Student: The target is ribosome recycling factor from Pseudoalteromonas.

Target sequence: MFDIQLNSFVRRVNHASELKSIIKATGAQLNRKGRSRNWRLQGNWSQCELIIQSIQQQDEPSWHWVLEVLNKLKPKPSIADLVDEINANPNITLQQLMIKTDCSLIEARKAFDLVAWE

Starting binder: SELRRETEELRRMVERGEGPIQASFRMSVNLLNMVRESEELSEAEKRELSRMLFEIRRRILRIAANQ

Computed backbone of the complex, before any changes:
């Protein structure tokens, strides 16, 4: 659940076609805003993390500003957010919670423990 | 047992809203991280495996771009 603008996206990156392919391969939505040089990037947090990792692996310096934008965007869920997710979906498993919220095993286990102590 | 494992893997892909190509791309990214973070591989082995995984990644992206 992120929705951002990438200003002058194609102009600011080398090998733009490859980066567009990577972003689309994650399942994220990447669209040009009208006839402007600006692009809209939308997706979930799992897709955001995958784009970050893909850029880190490619070692292309001109892509690093996109990496910086995404790193500042991605919120880390609080324990309270995880507890809220468990309460909203009582049948959720530990693995499903981790996949949905992109939290660590330690955080997921702590959240389930807190729900059980209630 | 192999069919049960493959069925569970497919079910997890549907739960994420992923098709097979998107899952393949994600797995290729994860494998590359594992190779790079390995404490058991030499630097030469890491370079060789990384090259092979990037080739797989490029082919996955090429397939995705075609359909």
């Amino acid at each position: 659940m992120f929705d951002i603008q990438l200003n002058s996206f194609v102009r600011r990156v080398n090998h733009a076609s490859e980066l567009k392919s990577i972003i689309k391969a994650t399942g994220a939505q990447l669209n040009r805003k009208g006839r402007s040089r600006n692009w809209r990037l939308q997706g979930n947090w799992s897709q955001c993390e995958l784009i970050i990792q893909s850029i880190q692996q490619q070692d292309e310096p001109s892509w690093h500003w996109v990496l910086e934008v995404l790193n500042k965007l991605k919120p880390k869920p609080s324990i309270a957010d995880l507890v809220d997710e468990i309460n909203a979906n009582p049948n959720i498993t530990l693995q499903q919670l981790m996949i949905k919220t992109d939290c660590s095993l330690i955080e997921a286990r702590k959240a389930f423990d807190l729900v059980a102590w209630e | 047992s192999e069919l049960r494992r493959e069925t569970e893997e497919l079910r997890r892909m549907v739960e994420r809203g992923e098709g097979p190509i998107q899952a393949s791309f994600r797995m290729s990214v994860n494998l590359l991280n594992m190779v790079r973070e390995s404490e058991e591989l030499s630097e030469a082995e890491k370079r060789e495996l990384s090259r092979m995984l990037f080739e797989i990644r490029r082919r996955i992206l090429r397939i995705a771009a075609n359909q």

Tutor: All structures and binding changes here are computed predictions, not measurements.

Student: The binder's V29, on helix 2, rests against the target's L50 and Q53 and makes a backbone hydrogen bond to its Q57. Does V29M weaken binding?

Tutor: Yes, predicted binding is far weaker, so the start remains the baseline. No reliable binding arrangement emerges, perhaps because methionine is too long for this spot.

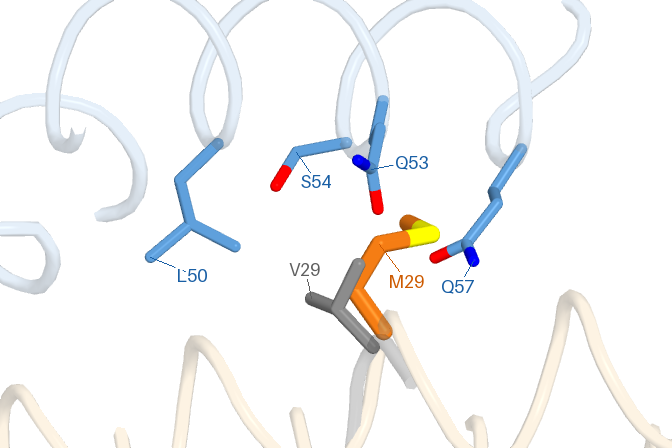
V29M beside target L50, Q53, S54 and Q57, overlaid on the earlier pose, with the old side chain gray, the new orange and target residues blue. Only one of the repeated predictions is pictured each time, with dashes for its possible hydrogen bonds; the description keeps to bonds found in a majority of the models.

Student: N33, on helix 2, hydrogen-bonds to target Q53 and Q57. Does N33S gain or lose affinity?

Tutor: It gains predicted affinity and becomes the baseline. Serine keeps only the Q57 bond, and the binder shifts: its R26 bonds to target S46, while its R57 releases target S54 and Q58. The shorter side chain may let the helix settle more comfortably.

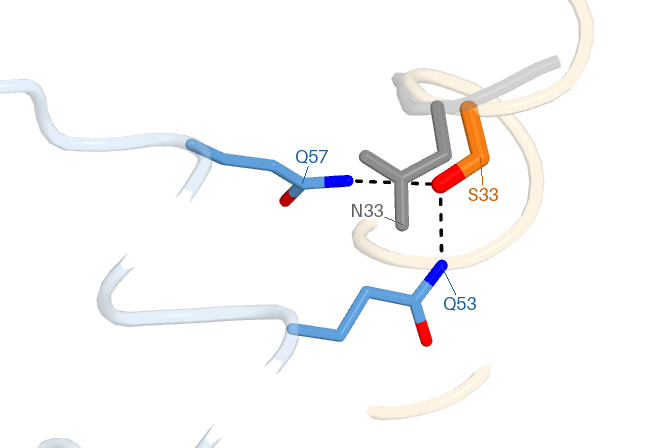
N33S with target Q53 and Q57, the old binder overlaid on the new pose.

Student: A64, on helix 3, has no consistent target contact. What happens with A64V?

Tutor: Binding is predicted to improve, and the mutation is kept. Valine reaches target S21, K24 and A25, probably filling space that alanine leaves empty.

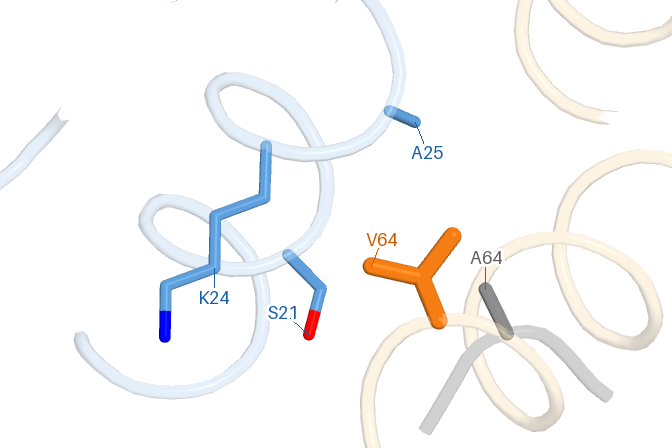
A64V with target S21, K24 and A25.

Student: Q22, on helix 2, grazes target K24, A25, T26 and G27. Is Q22E better, worse or a tie?

Tutor: Far worse in the prediction, so Q22 stays. The binder has no convincing placement. A charge may be costly to shield from water here, even with a lysine nearby.

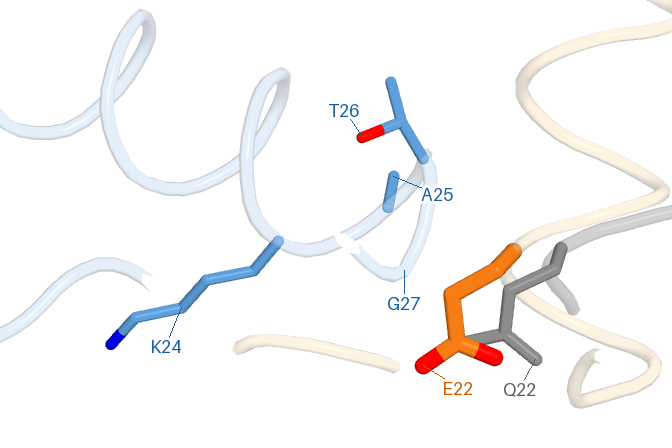
Q22E overlaid on the earlier pose, with target K24, A25, T26 and G27.

Student: F25, on helix 2, lies against target I22, A25, T26, L50 and S54. Does F25V bind better?

Tutor: No, predicted binding stays about the same, and F25 remains. Valine retains target A25 and L50, while binder I21 and Q22 pick up target A25 and T26 respectively, possibly compensating for the missing ring.

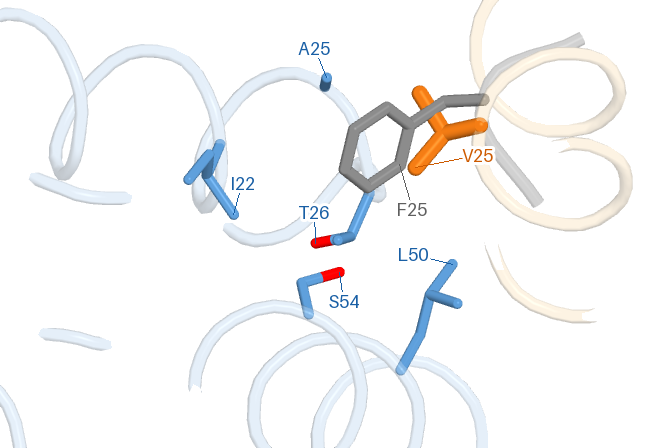
F25V with target I22, A25, T26, L50 and S54.

Student: V29 now touches target L50 and keeps its backbone bond to target Q57. Does V29F make a weaker binder?

Tutor: Yes, far weaker by prediction, and it is dropped. The complex cannot be modelled with confidence. As with methionine, crowding is the likely cause.

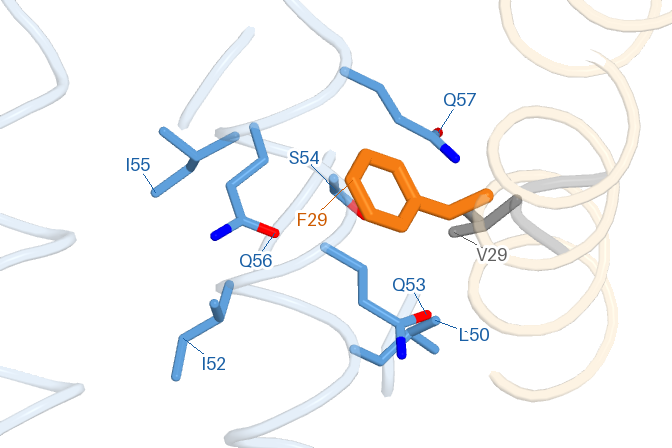
V29F overlaid on the earlier pose, with target residues including L50, Q53, S54 and Q57.

Student: L32, on helix 2, leans on target Q57. Does L32R gain or lose affinity?

Tutor: It loses a great deal of predicted affinity, so leucine stays. No dependable pose appears, suggesting that a long, charged side chain suits this contact poorly.

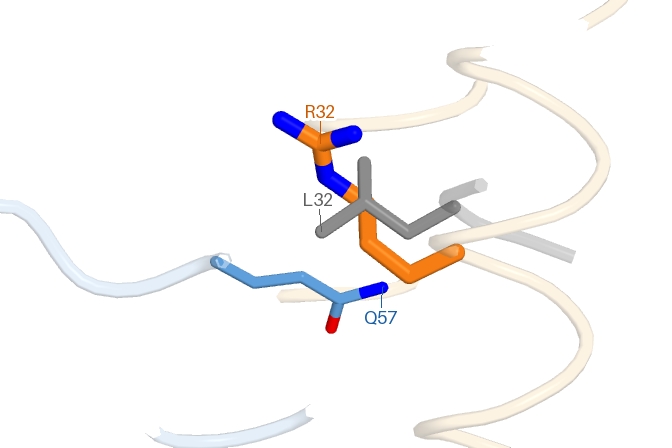
L32R overlaid on the earlier pose, with target Q57.

Student: R36, on helix 2, lies along target Q57 and hydrogen-bonds to its backbone. What happens with R36Y?

Tutor: Predicted binding deteriorates sharply, and the baseline stands. The binder's placement becomes uncertain. A rigid ring probably cannot reproduce arginine's flexible reach to that backbone.

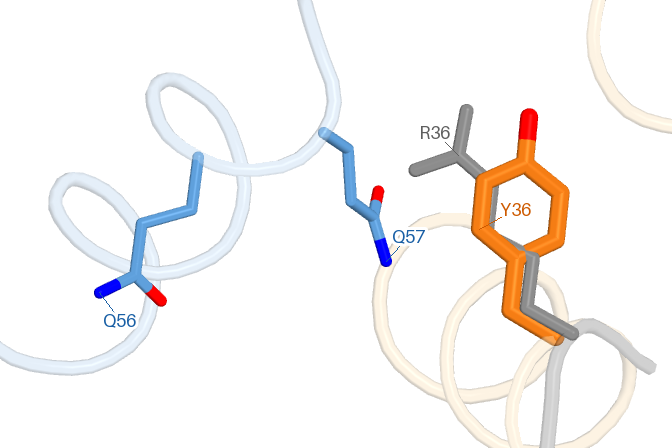
R36Y overlaid on the earlier pose, with target Q56 and Q57.

Student: E9, on helix 1, hydrogen-bonds to target S46. How would you rate E9D: better, worse or tie?

Tutor: A predicted tie, so E9 remains. The shorter aspartate makes no lasting target contact, which suggests that the bond contributes little.

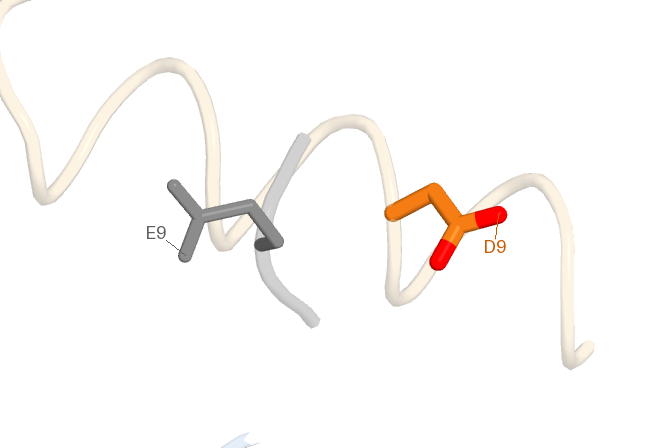
E9D, the old binder overlaid on the new pose, with no target residue near enough to draw.

Student: Binder R57, on helix 3, hydrogen-bonds to target Q57. Does R57Q improve binding?

Tutor: Yes, predicted binding goes up, and this step sets the baseline. The new glutamine bonds to both target Q57 and Q58. Binder Q22 also gains target G27, while F25 leaves target L50. An amide both donates and accepts hydrogen bonds, which may suit this glutamine-rich patch.

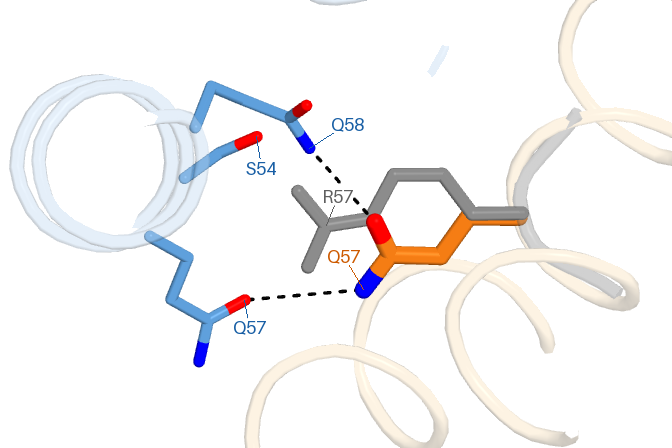
R57Q with target S54, Q57 and Q58.

Student: F54, on helix 3, only brushes target Q57 and Q58. Is the F54L variant weaker?

Tutor: Not weaker, just about equivalent in the prediction, and F54 stays. Leucine skims the same residues, so an aromatic ring seems unnecessary.

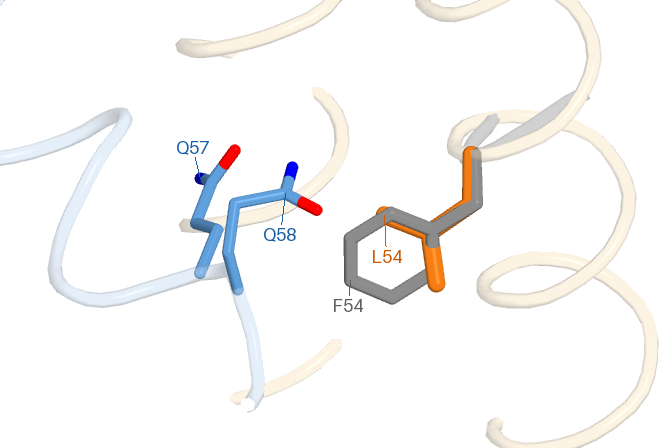
F54L with target Q57 and Q58, the old binder overlaid on the new pose.

Student: L61, on helix 3, sits against target S21 and I22. Does L61Q gain or lose affinity?

Tutor: Neither; predicted affinity is roughly conserved, and L61 remains. Glutamine keeps both contacts and hydrogen-bonds to S21. Binder Q22, F25 and V64 add packing, but binder Q57 loses its bond to target Q58, so the changes may cancel.

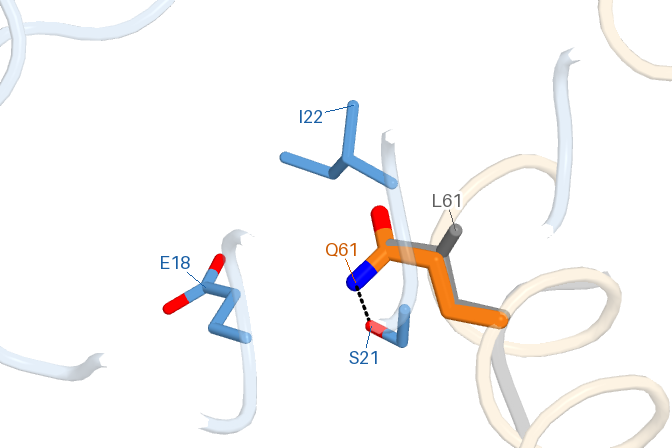
L61Q with target E18, S21 and I22, the old binder overlaid on the new pose.

Student: In this baseline, V29 contacts target L50 and Q53, with its backbone bond to target Q57. What happens with V29F now that R57Q is present?

Tutor: Predicted binding deteriorates, so valine stays. This time the ring finds a place against target L50, Q53, S54 and Q57, but binder L32 and S33 both lose target Q57, and F25 loses target I22. Despite some new packing elsewhere, the bulk seems to pry its neighbours away.

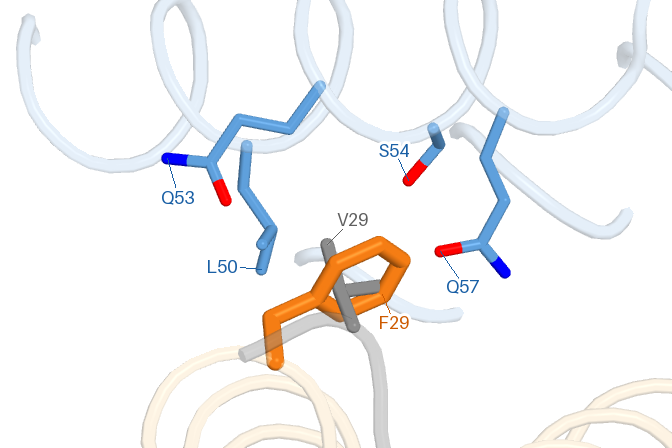
V29F with target L50, Q53, S54 and Q57.

Student: Back to F54 and its light touch on target Q57 and Q58. Is F54G better, worse or a tie?

Tutor: Far worse, as modelled, and it is not kept. Glycine has no stable target contact, and the small changes elsewhere don't explain the drop. It may destabilize helix 3 or the binder's own packing, which leucine would preserve.

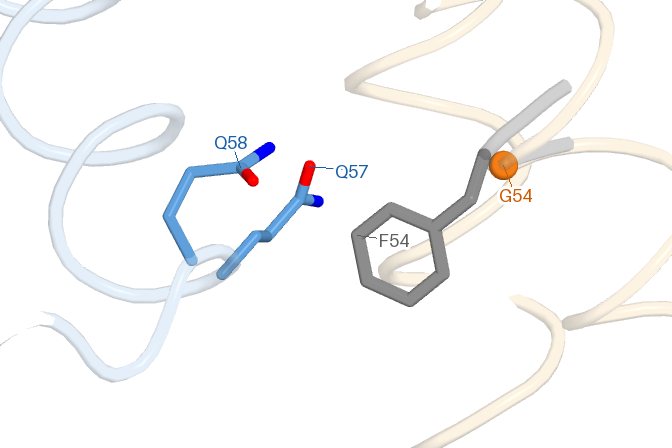
F54G with target Q57 and Q58.

Student: L32 still leans on target Q57. Does L32T bind better?

Tutor: No, computed binding is about level, and the baseline holds. Threonine keeps that contact, so a smaller neutral residue seems adequate. Binder F25 regains target L50, while Q22 loses target G27 and the bond between the two chains' Q57 residues disappears.

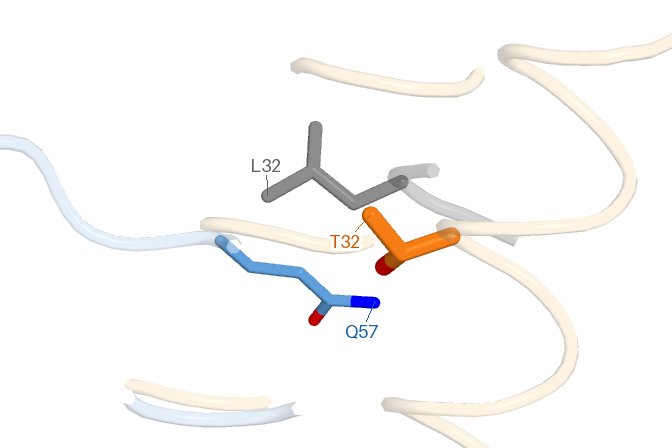
L32T with target Q57.

Student: Does L61Y, replacing the leucine against target S21 and I22, weaken binding?

Tutor: Yes, it is predicted to be much weaker, so L61 stays. No trustworthy complex emerges. Since glutamine is tolerated, tyrosine's bulk is a likelier problem than its polarity.

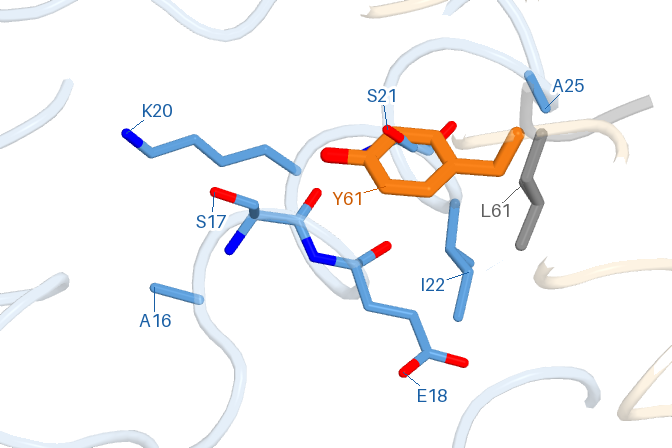
L61Y overlaid on the earlier pose, with target residues including E18, S21, I22 and A25.

Student: With L32E at the leucine touching target Q57, is affinity gained or lost?

Tutor: Predicted affinity falls, and leucine is retained. Glutamate still touches target Q57, but binder R36 loses its bond to that residue's backbone, and V29 loses target Q53. Taken with arginine and threonine, this suggests that either charge is unwelcome here.

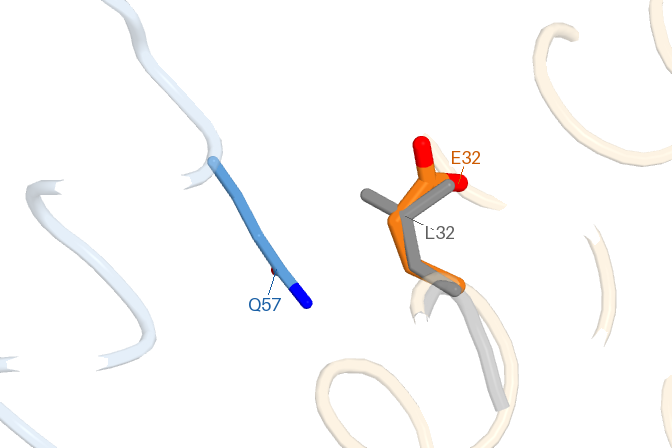
L32E with target Q57.

Student: Which design is best overall?

Tutor: The one carrying N33S/R57Q/A64V, which is predicted to bind far better than the start.

Its sequence: SELRRETEELRRMVERGEGPIQASFRMSVNLLSMVRESEELSEAEKRELSRMLFEIQRRILRIVANQ

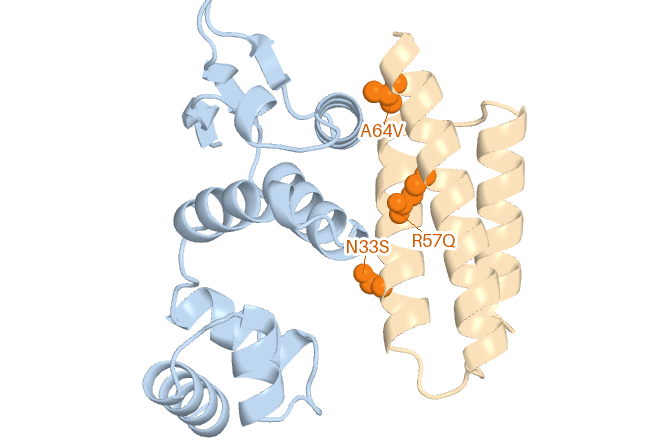
The final complex, with the target pale blue, the binder pale orange and the N33S/R57Q/A64V side chains as orange spheres.

Student: What does this target want from a binder?

Tutor: The predictions favor hydrogen-bond partners around target Q57: a small serine at binder position 33, arginine at 36 to reach the backbone, and glutamine at 57, which also engages target Q58. Nearby, they favor a compact valine at 29 against target L50 and Q53, and an uncharged residue at 32. Binder R26 adds contacts with target S46 and L50.

Along target S21 to G27, they favor snug, neutral side chains on the binder: glutamine at 22, phenylalanine or valine at 25, leucine or glutamine at 61, and valine at 64. Binder position 54 accepts phenylalanine or leucine.

They argue against extra bulk at 29, tyrosine at 36 or 61, glutamate at 22, either charge at 32, and glycine at 54.